Q: The target is a bacterial 2-iminobutanoate/2-iminopropanoate deaminase: MAQSRDIERIQVTTAPSAVAPYAHAVRAGDFYFITGQMPIDPQTNEYVTGDAAAQTARVLENLKIVLASCNLTLSDVVSARVFLTDMRDFEAVNNVYQSYFASALPARTCVAVTGLAGGADVEIDLIAYSPGAY

The starting design is a 75-residue minibinder: GRPLMYVFDLRDGEDVDVEDVRDLVEEAFERGIENVNVVIRYDGENPEQSRKAFEIERAVSEHIRRLRRERRRRR

This is the structural model for those sequences.
Amino acid sequence: MAQSRDIERIQVTTAPSAVAPYAHAVRAGDFYFITGQMPIDPQTNEYVTGDAAAQTARVLENLKIVLASCNLTLSDVVSARVFLTDMRDFEAVNNVYQSYFASALPARTCVAVTGLAGGADVEIDLIAYSPGAY
Amino acid sequence: GRPLMYVFDLRDGEDVDVEDVRDLVEEAFERGIENVNVVIRYDGENPEQSRKAFEIERAVSEHIRRLRRERRRRR
Repeated sequence: MAQSRDIERIQVTTAPSAVAPYAHAVRAGDFYFITGQMPIDPQTNEYVTGDAAAQTARVLENLKIVLASCNLTLSDVVSARVFLTDMRDFEAVNNVYQSYFASALPARTCVAVTGLAGGADVEIDLIAYSPGAY
Repeated sequence: GRPLMYVFDLRDGEDVDVEDVRDLVEEAFERGIENVNVVIRYDGENPEQSRKAFEIERAVSEHIRRLRRERRRRR
């Protein structure tokens, strides 16, 4: 019963390059699982410098790139996981996050972790929903 | 603006390699289009498709970055 056509993987050139074995997005049925994005400038492939607010903006712009490659926008997002290295950044991160998700809030988890790759302070992954094009 | 988007679906049997995609990207840059996105859809249960998707993405992303740097330096 399970169909290989119900799952597809998507690799994207305008988001930061995959430096580990992961796809930028995986579609399973009507759902898209968007890989966690780091505050990396896709033009240079280098981590941005700056506070948690600047990093959050870069992360969300990178997520928009991957979503757009799947013909999706942030309004299609139903779940977000926000990973911080310091909960003292919570308000600054939320202020930026709110400006991106102003009209359609996804379900969310926000937690602090011991560390993120490259010394980043913020990482976000998403799940989006798009009923199939028939 | 909006990127010029090239989509390749390896699940459909497309036989595309890095050089084919590089040629498309160079053609876009010659036309003055720098915001180019290449999207590769593939079957993750097929190891050959996975390797090809990774190969194309890495090589083409680096090529796009090089072309953008070269245009900025010429100005």

Where do they meet?

A: The binder's second strand pairs with a target strand, making backbone hydrogen bonds to target R9, Q11 and T13. Its second helix lies across target Q11, T13 and S17 and reaches the target loop from P42 to N45. All structures and outcomes here are predicted rather than measured, and real binding may differ.

Q: Each round is compared with the baseline, the best design so far. Does R to T at position 65 make a better binder?

A: No, it is predicted to make a worse one. Binder R65, on the second helix, hydrogen-bonds to target S17, N45 and the P42 backbone, and rests against Q43, T44 and N45. Threonine is probably too short to span these partners, and the variant has no reliable placement on the target.

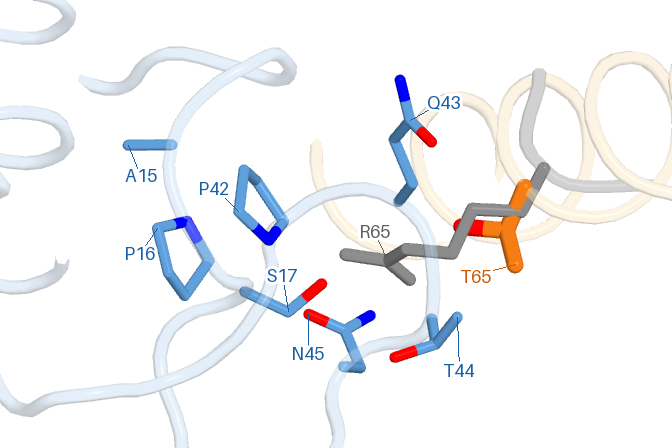
R to T at binder position 65, with the old side chain gray, the new one orange, and target residues including S17, P42 and N45 blue. In every panel, a dashed line is a polar contact in that particular model; the description keeps to bonds found in a majority of the models.

Q: True or false: I to F at position 40, with E to Q at position 57, loosens binding.

A: True, in the prediction. Binder I40 pairs its backbone with target Q11, while binder E57 lies against target Q11, T13, S17 and H24 and hydrogen-bonds to S17. The new arrangement is uncertain, and the effects of added bulk and lost charge cannot be separated.

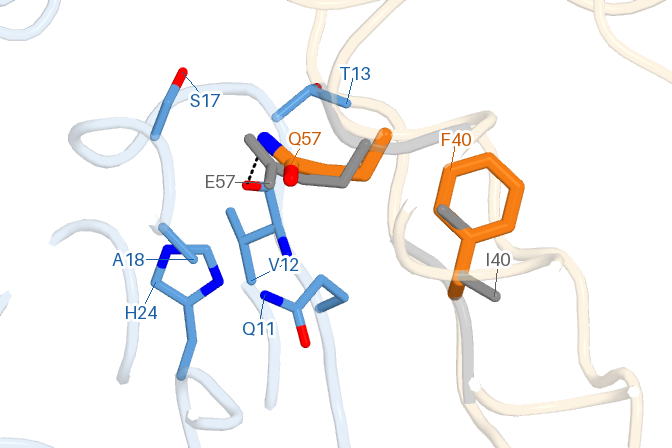
I to F at position 40 and E to Q at position 57, near target Q11, T13 and S17.

Q: How would binding shift with E to I at position 57?

A: It would likely weaken sharply, with no dependable bound structure. Isoleucine puts a branched hydrocarbon among polar target side chains and cannot keep the hydrogen bond to target S17, which may explain the loss.

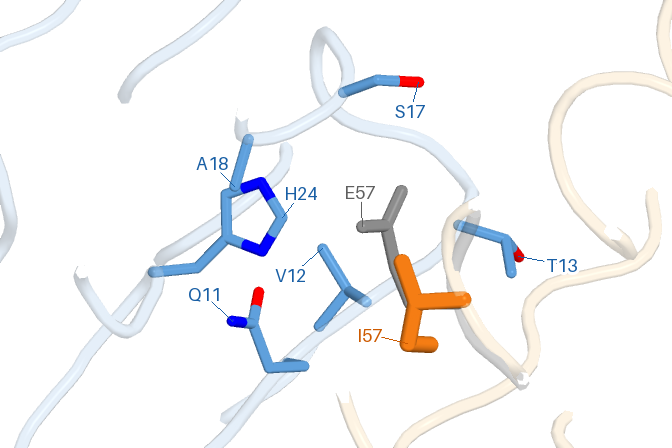
E to I at position 57, near target Q11, S17 and H24.

Q: Does A to W at position 53 weaken the interaction?

A: Yes, the modelled interaction weakens greatly. Binder A53, on the second helix, only grazes target Q11. The tryptophan variant cannot be placed with confidence, but the large ring plausibly finds too little room there.

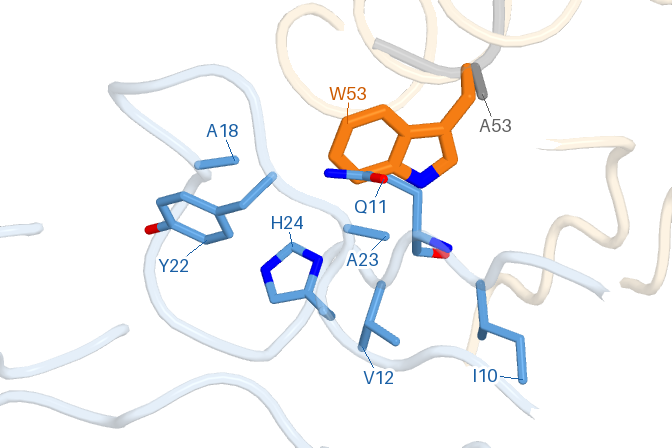
A to W at position 53, overlaid on the earlier design's pose, near target Q11, Y22 and H24.

Q: Do Y to F at position 42 and E to M at position 57 improve the binder?

A: No, it is predicted to be far worse. Binder Y42, on the second strand, sits against target R9 and I10 and hydrogen-bonds to Q11. Phenylalanine lacks its hydroxyl, and methionine lacks the carboxylate of binder E57. Either loss could matter, and the new contacts are unclear.

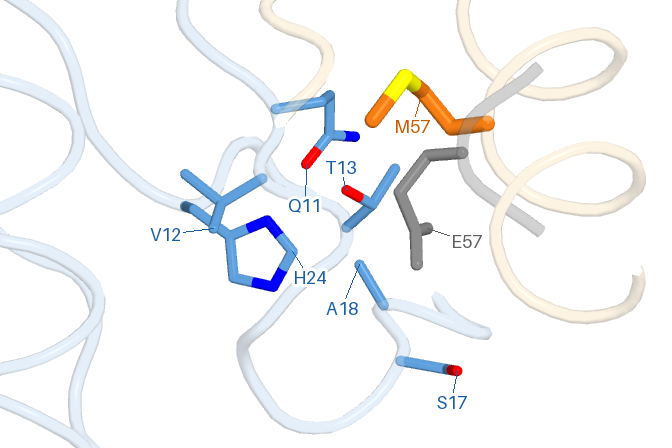
E to M at position 57, near target Q11, T13 and S17.

Q: True or false: with G to E at position 44, the design binds less tightly than the baseline.

A: True, and the computed loss is large. Binder G44 lies in a loop that brushes target R9. Glutamate might seem a natural partner for arginine, yet no convincing complex emerges. Perhaps the loop needs glycine's small size or backbone freedom.

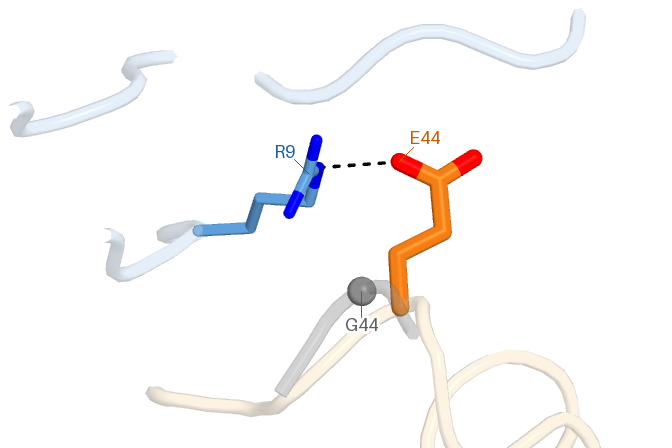
G to E at position 44, beside target R9.

Q: What would R to L at position 65 do to binding?

A: It would be expected to weaken it. Leucine offers hydrocarbon for packing, but cannot replace arginine's hydrogen bonds to target S17, P42 and N45. That is a plausible cause, though the variant's position is unresolved.

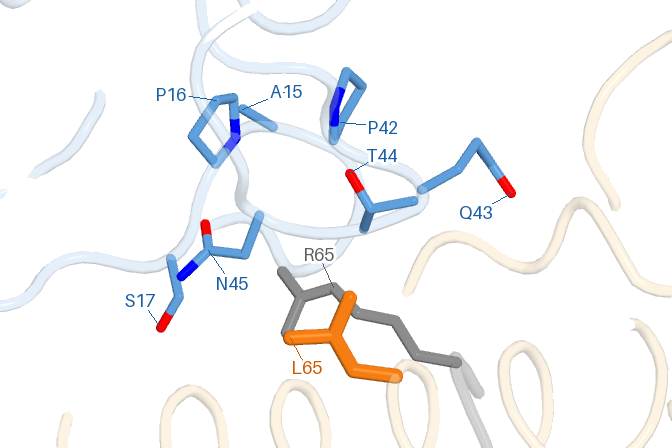
R to L at position 65, near target S17, P42 and N45.

Q: Does R to Y at position 65 weaken the interaction?

A: Yes, severely in the prediction, which again settles on no clear arrangement. Tyrosine can hydrogen-bond, but one hydroxyl on a rigid ring probably cannot reach the several target partners that flexible arginine serves.

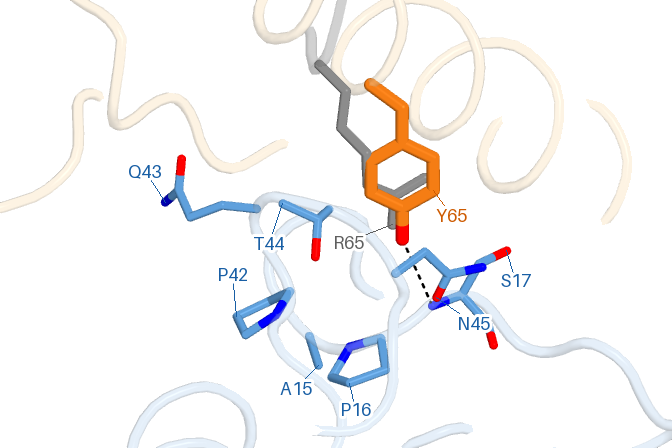
R to Y at position 65, near target S17, Q43 and N45.

Q: Does P to S at position 3 make a better binder?

A: Yes, it is predicted to, and it joins the baseline. Neither residue, on the first strand, keeps contact with the target. Elsewhere, binder S61 trades a hydrogen bond to the target T13 backbone for one to S17, and binder E57 stops resting on target S17. Removing proline may regularize the strand, but the contacts do not clearly explain the gain.

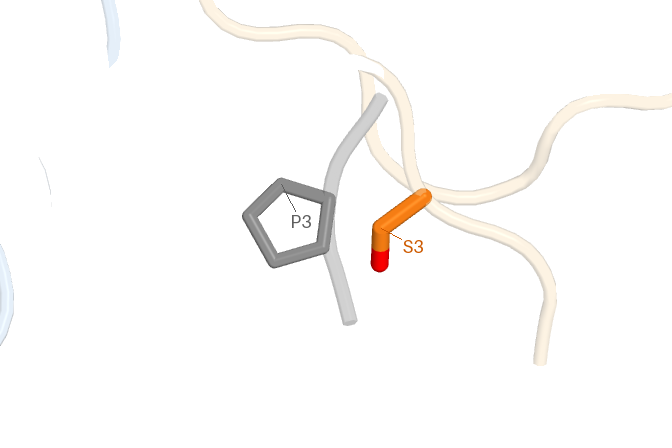
P to S at position 3, with no target residue close enough to show.

Q: True or false: E to L at position 57 loosens binding relative to this new baseline.

A: True, with a large predicted drop. The glutamate still lies against target Q11, T13 and H24, whereas the leucine variant has no trustworthy placement. As with isoleucine, a bulky nonpolar group seems ill suited to this polar patch.

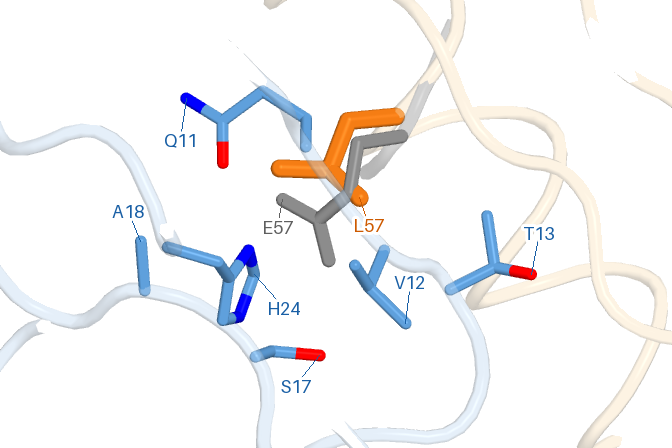
E to L at position 57, near target Q11, T13 and H24.

Q: How would binding shift with E to D at position 57?

A: It would probably strengthen, according to the prediction, and the substitution is kept. Aspartate gives up packing against target T13 and H24, but stays against Q11 and gains a hydrogen bond to it. Binder R65 also regains its bond to the target P42 backbone, while binder S61 loses its bond to target S17. The shorter side chain seems to position the same charge better.

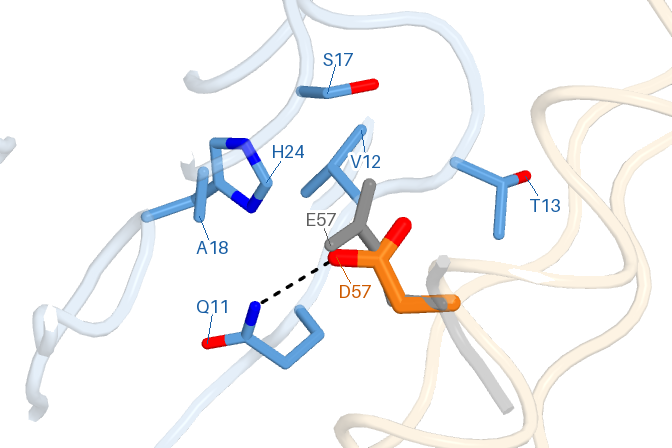
E to D at position 57, near target Q11, T13 and H24.

Q: Does G to Q at position 44 weaken the interaction?

A: Yes, the computed interaction is much weaker, and its geometry is uncertain. Neutral glutamine fares badly beside target R9, as glutamate does, which suggests that the trouble is losing glycine rather than adding charge.

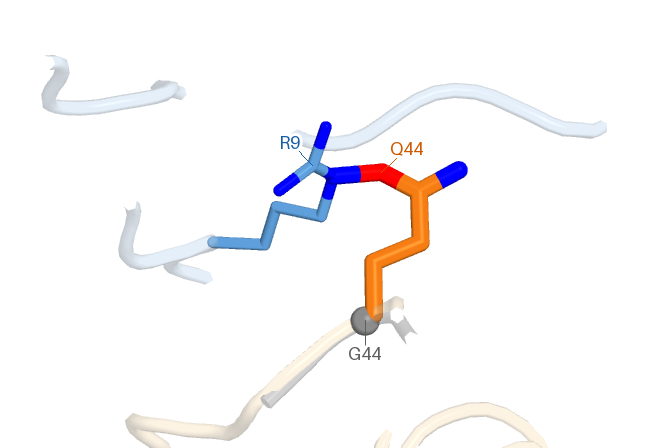
G to Q at position 44, beside target R9.

Q: Do D to E at position 15 and S to G at position 61 improve the binder?

A: Yes, in the prediction, and both carry forward. Binder position 15, in a loop, has no lasting target contact either way. On the second helix, S61 leans on target T13, which glycine hardly reaches, and binder I40 also loses packing against target Q11. These lost contacts do not explain a gain, and neither substitution can take the credit alone.

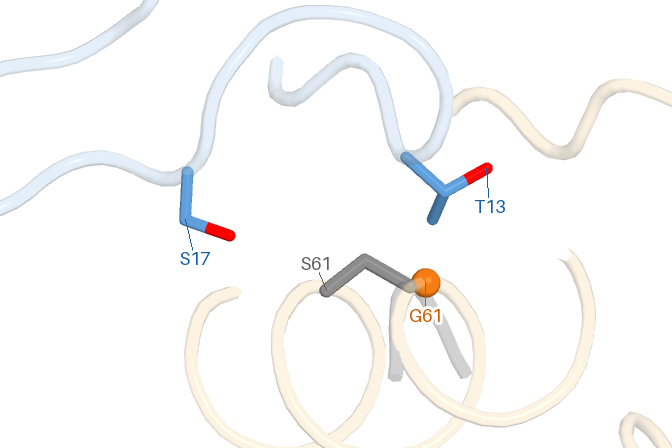
S to G at position 61, near target T13 and S17.

Q: True or false: N to R at position 37 makes binding less tight.

A: True, by a wide modelled margin. Binder N37, on the second strand, hydrogen-bonds to target T13, T14 and S69 and nestles against T14. Arginine is probably too long for that compact network, although its own contacts cannot be established.

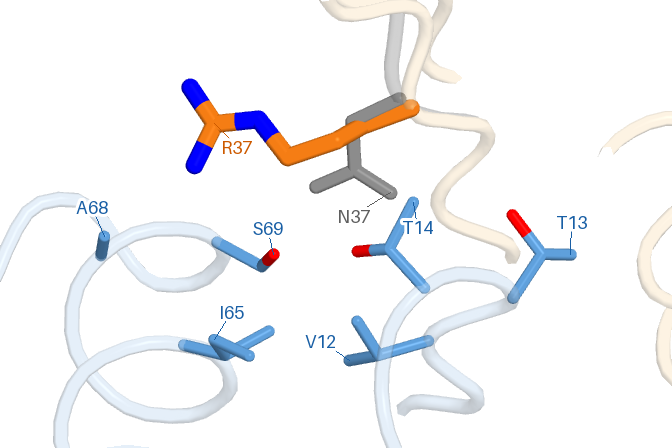
N to R at position 37, near target T13, T14 and S69.

Q: How would binding respond to D to R at position 17?

A: It is expected to stay about the same, so the baseline keeps aspartate. This binder loop position makes no persistent target contact before or after, which may be why reversing its charge matters so little.

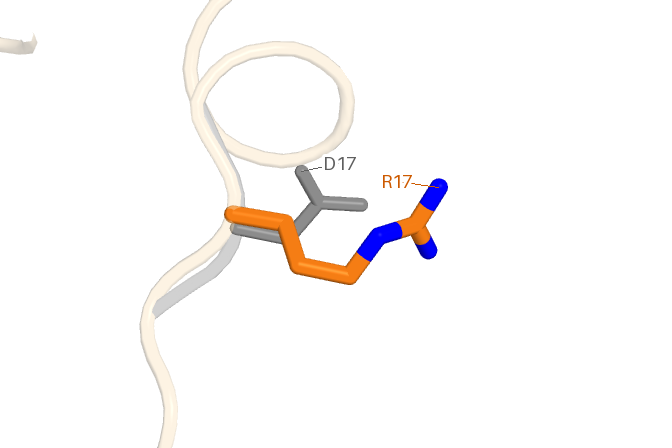
D to R at binder position 17, with no target residue close enough to show.

Q: Does I to W at position 40 weaken the interaction?

A: Yes, it is predicted to weaken it greatly. Tryptophan keeps the backbone pairing with target Q11 and adds packing against it, and binder N37 gains a bond to the target T14 backbone. However, target Q11 loses its packing with binder Y42 and its hydrogen bond with binder D57. The ring may disturb better contacts than it supplies.

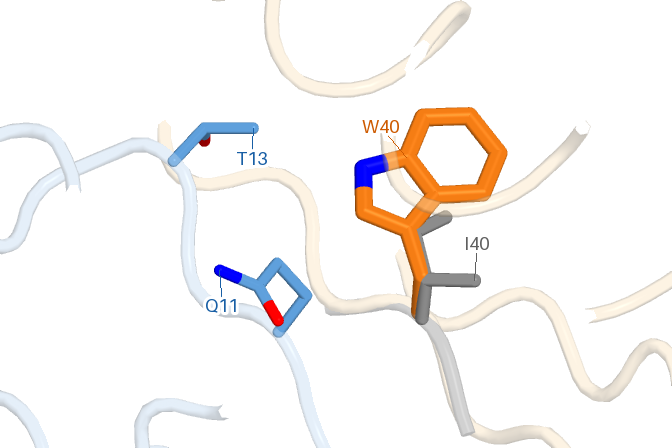
I to W at position 40, near target Q11 and T13.

Q: Does D to A at position 57 make a better binder?

A: No, a worse one is predicted. Alanine still touches target Q11 but loses the hydrogen bond, and binder F54 and R41 lose packing against target Q11 and I10, respectively. New hydrogen bonds from binder D43 to target R9 and binder R65 to target A15 apparently do not compensate.

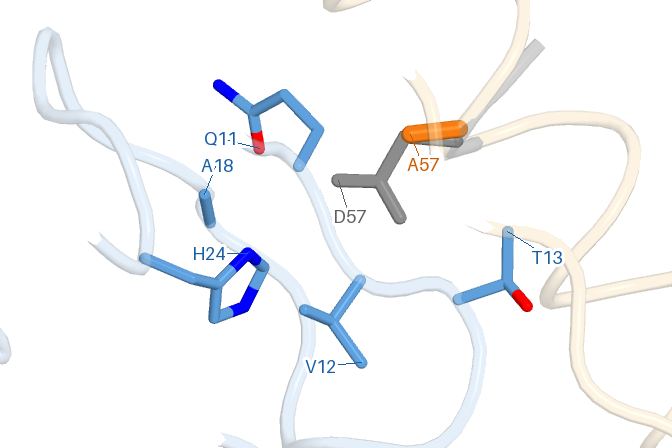
D to A at position 57, near target Q11, T13 and H24.

Q: Which design comes out best overall?

A: The one with P to S at position 3, D to E at position 15, E to D at position 57 and S to G at position 61. It is predicted to bind far better than the start, with a confidently modelled interface: GRSLMYVFDLRDGEEVDVEDVRDLVEEAFERGIENVNVVIRYDGENPEQSRKAFEIDRAVGEHIRRLRRERRRRR

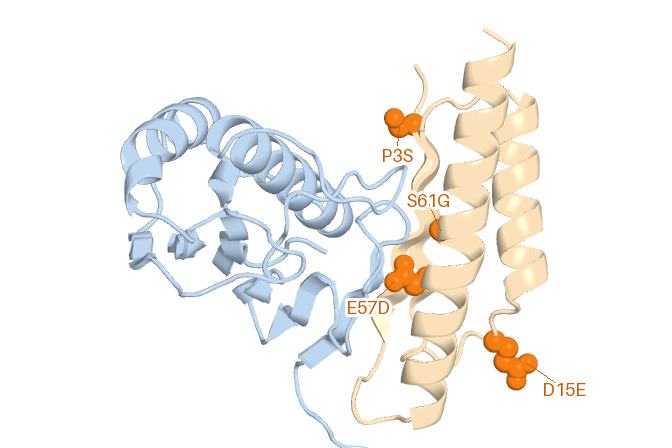
The final complex, with the target pale blue, the binder pale orange and the substituted side chains as orange spheres.

Q: So what does this target want from a binder?

A: The predictions favor a strand that pairs binder V38, I40 and Y42 with target T13, Q11 and R9, supported by salt bridges from binder R11 and R41 to target E8. Around it, they favor polar side chains of suitable reach: a compact asparagine at binder position 37, a short aspartate at 57 bonding to target Q11, and a long arginine at 65 spanning target S17 and the P42 loop. Glycine is preferred at binder position 44, and serine over proline at 3.

They argue against nonpolar replacements at binder position 57, against giving up the hydrogen bonds at 37 or 65, and against tryptophan at 40 or 53, where it may crowd target Q11.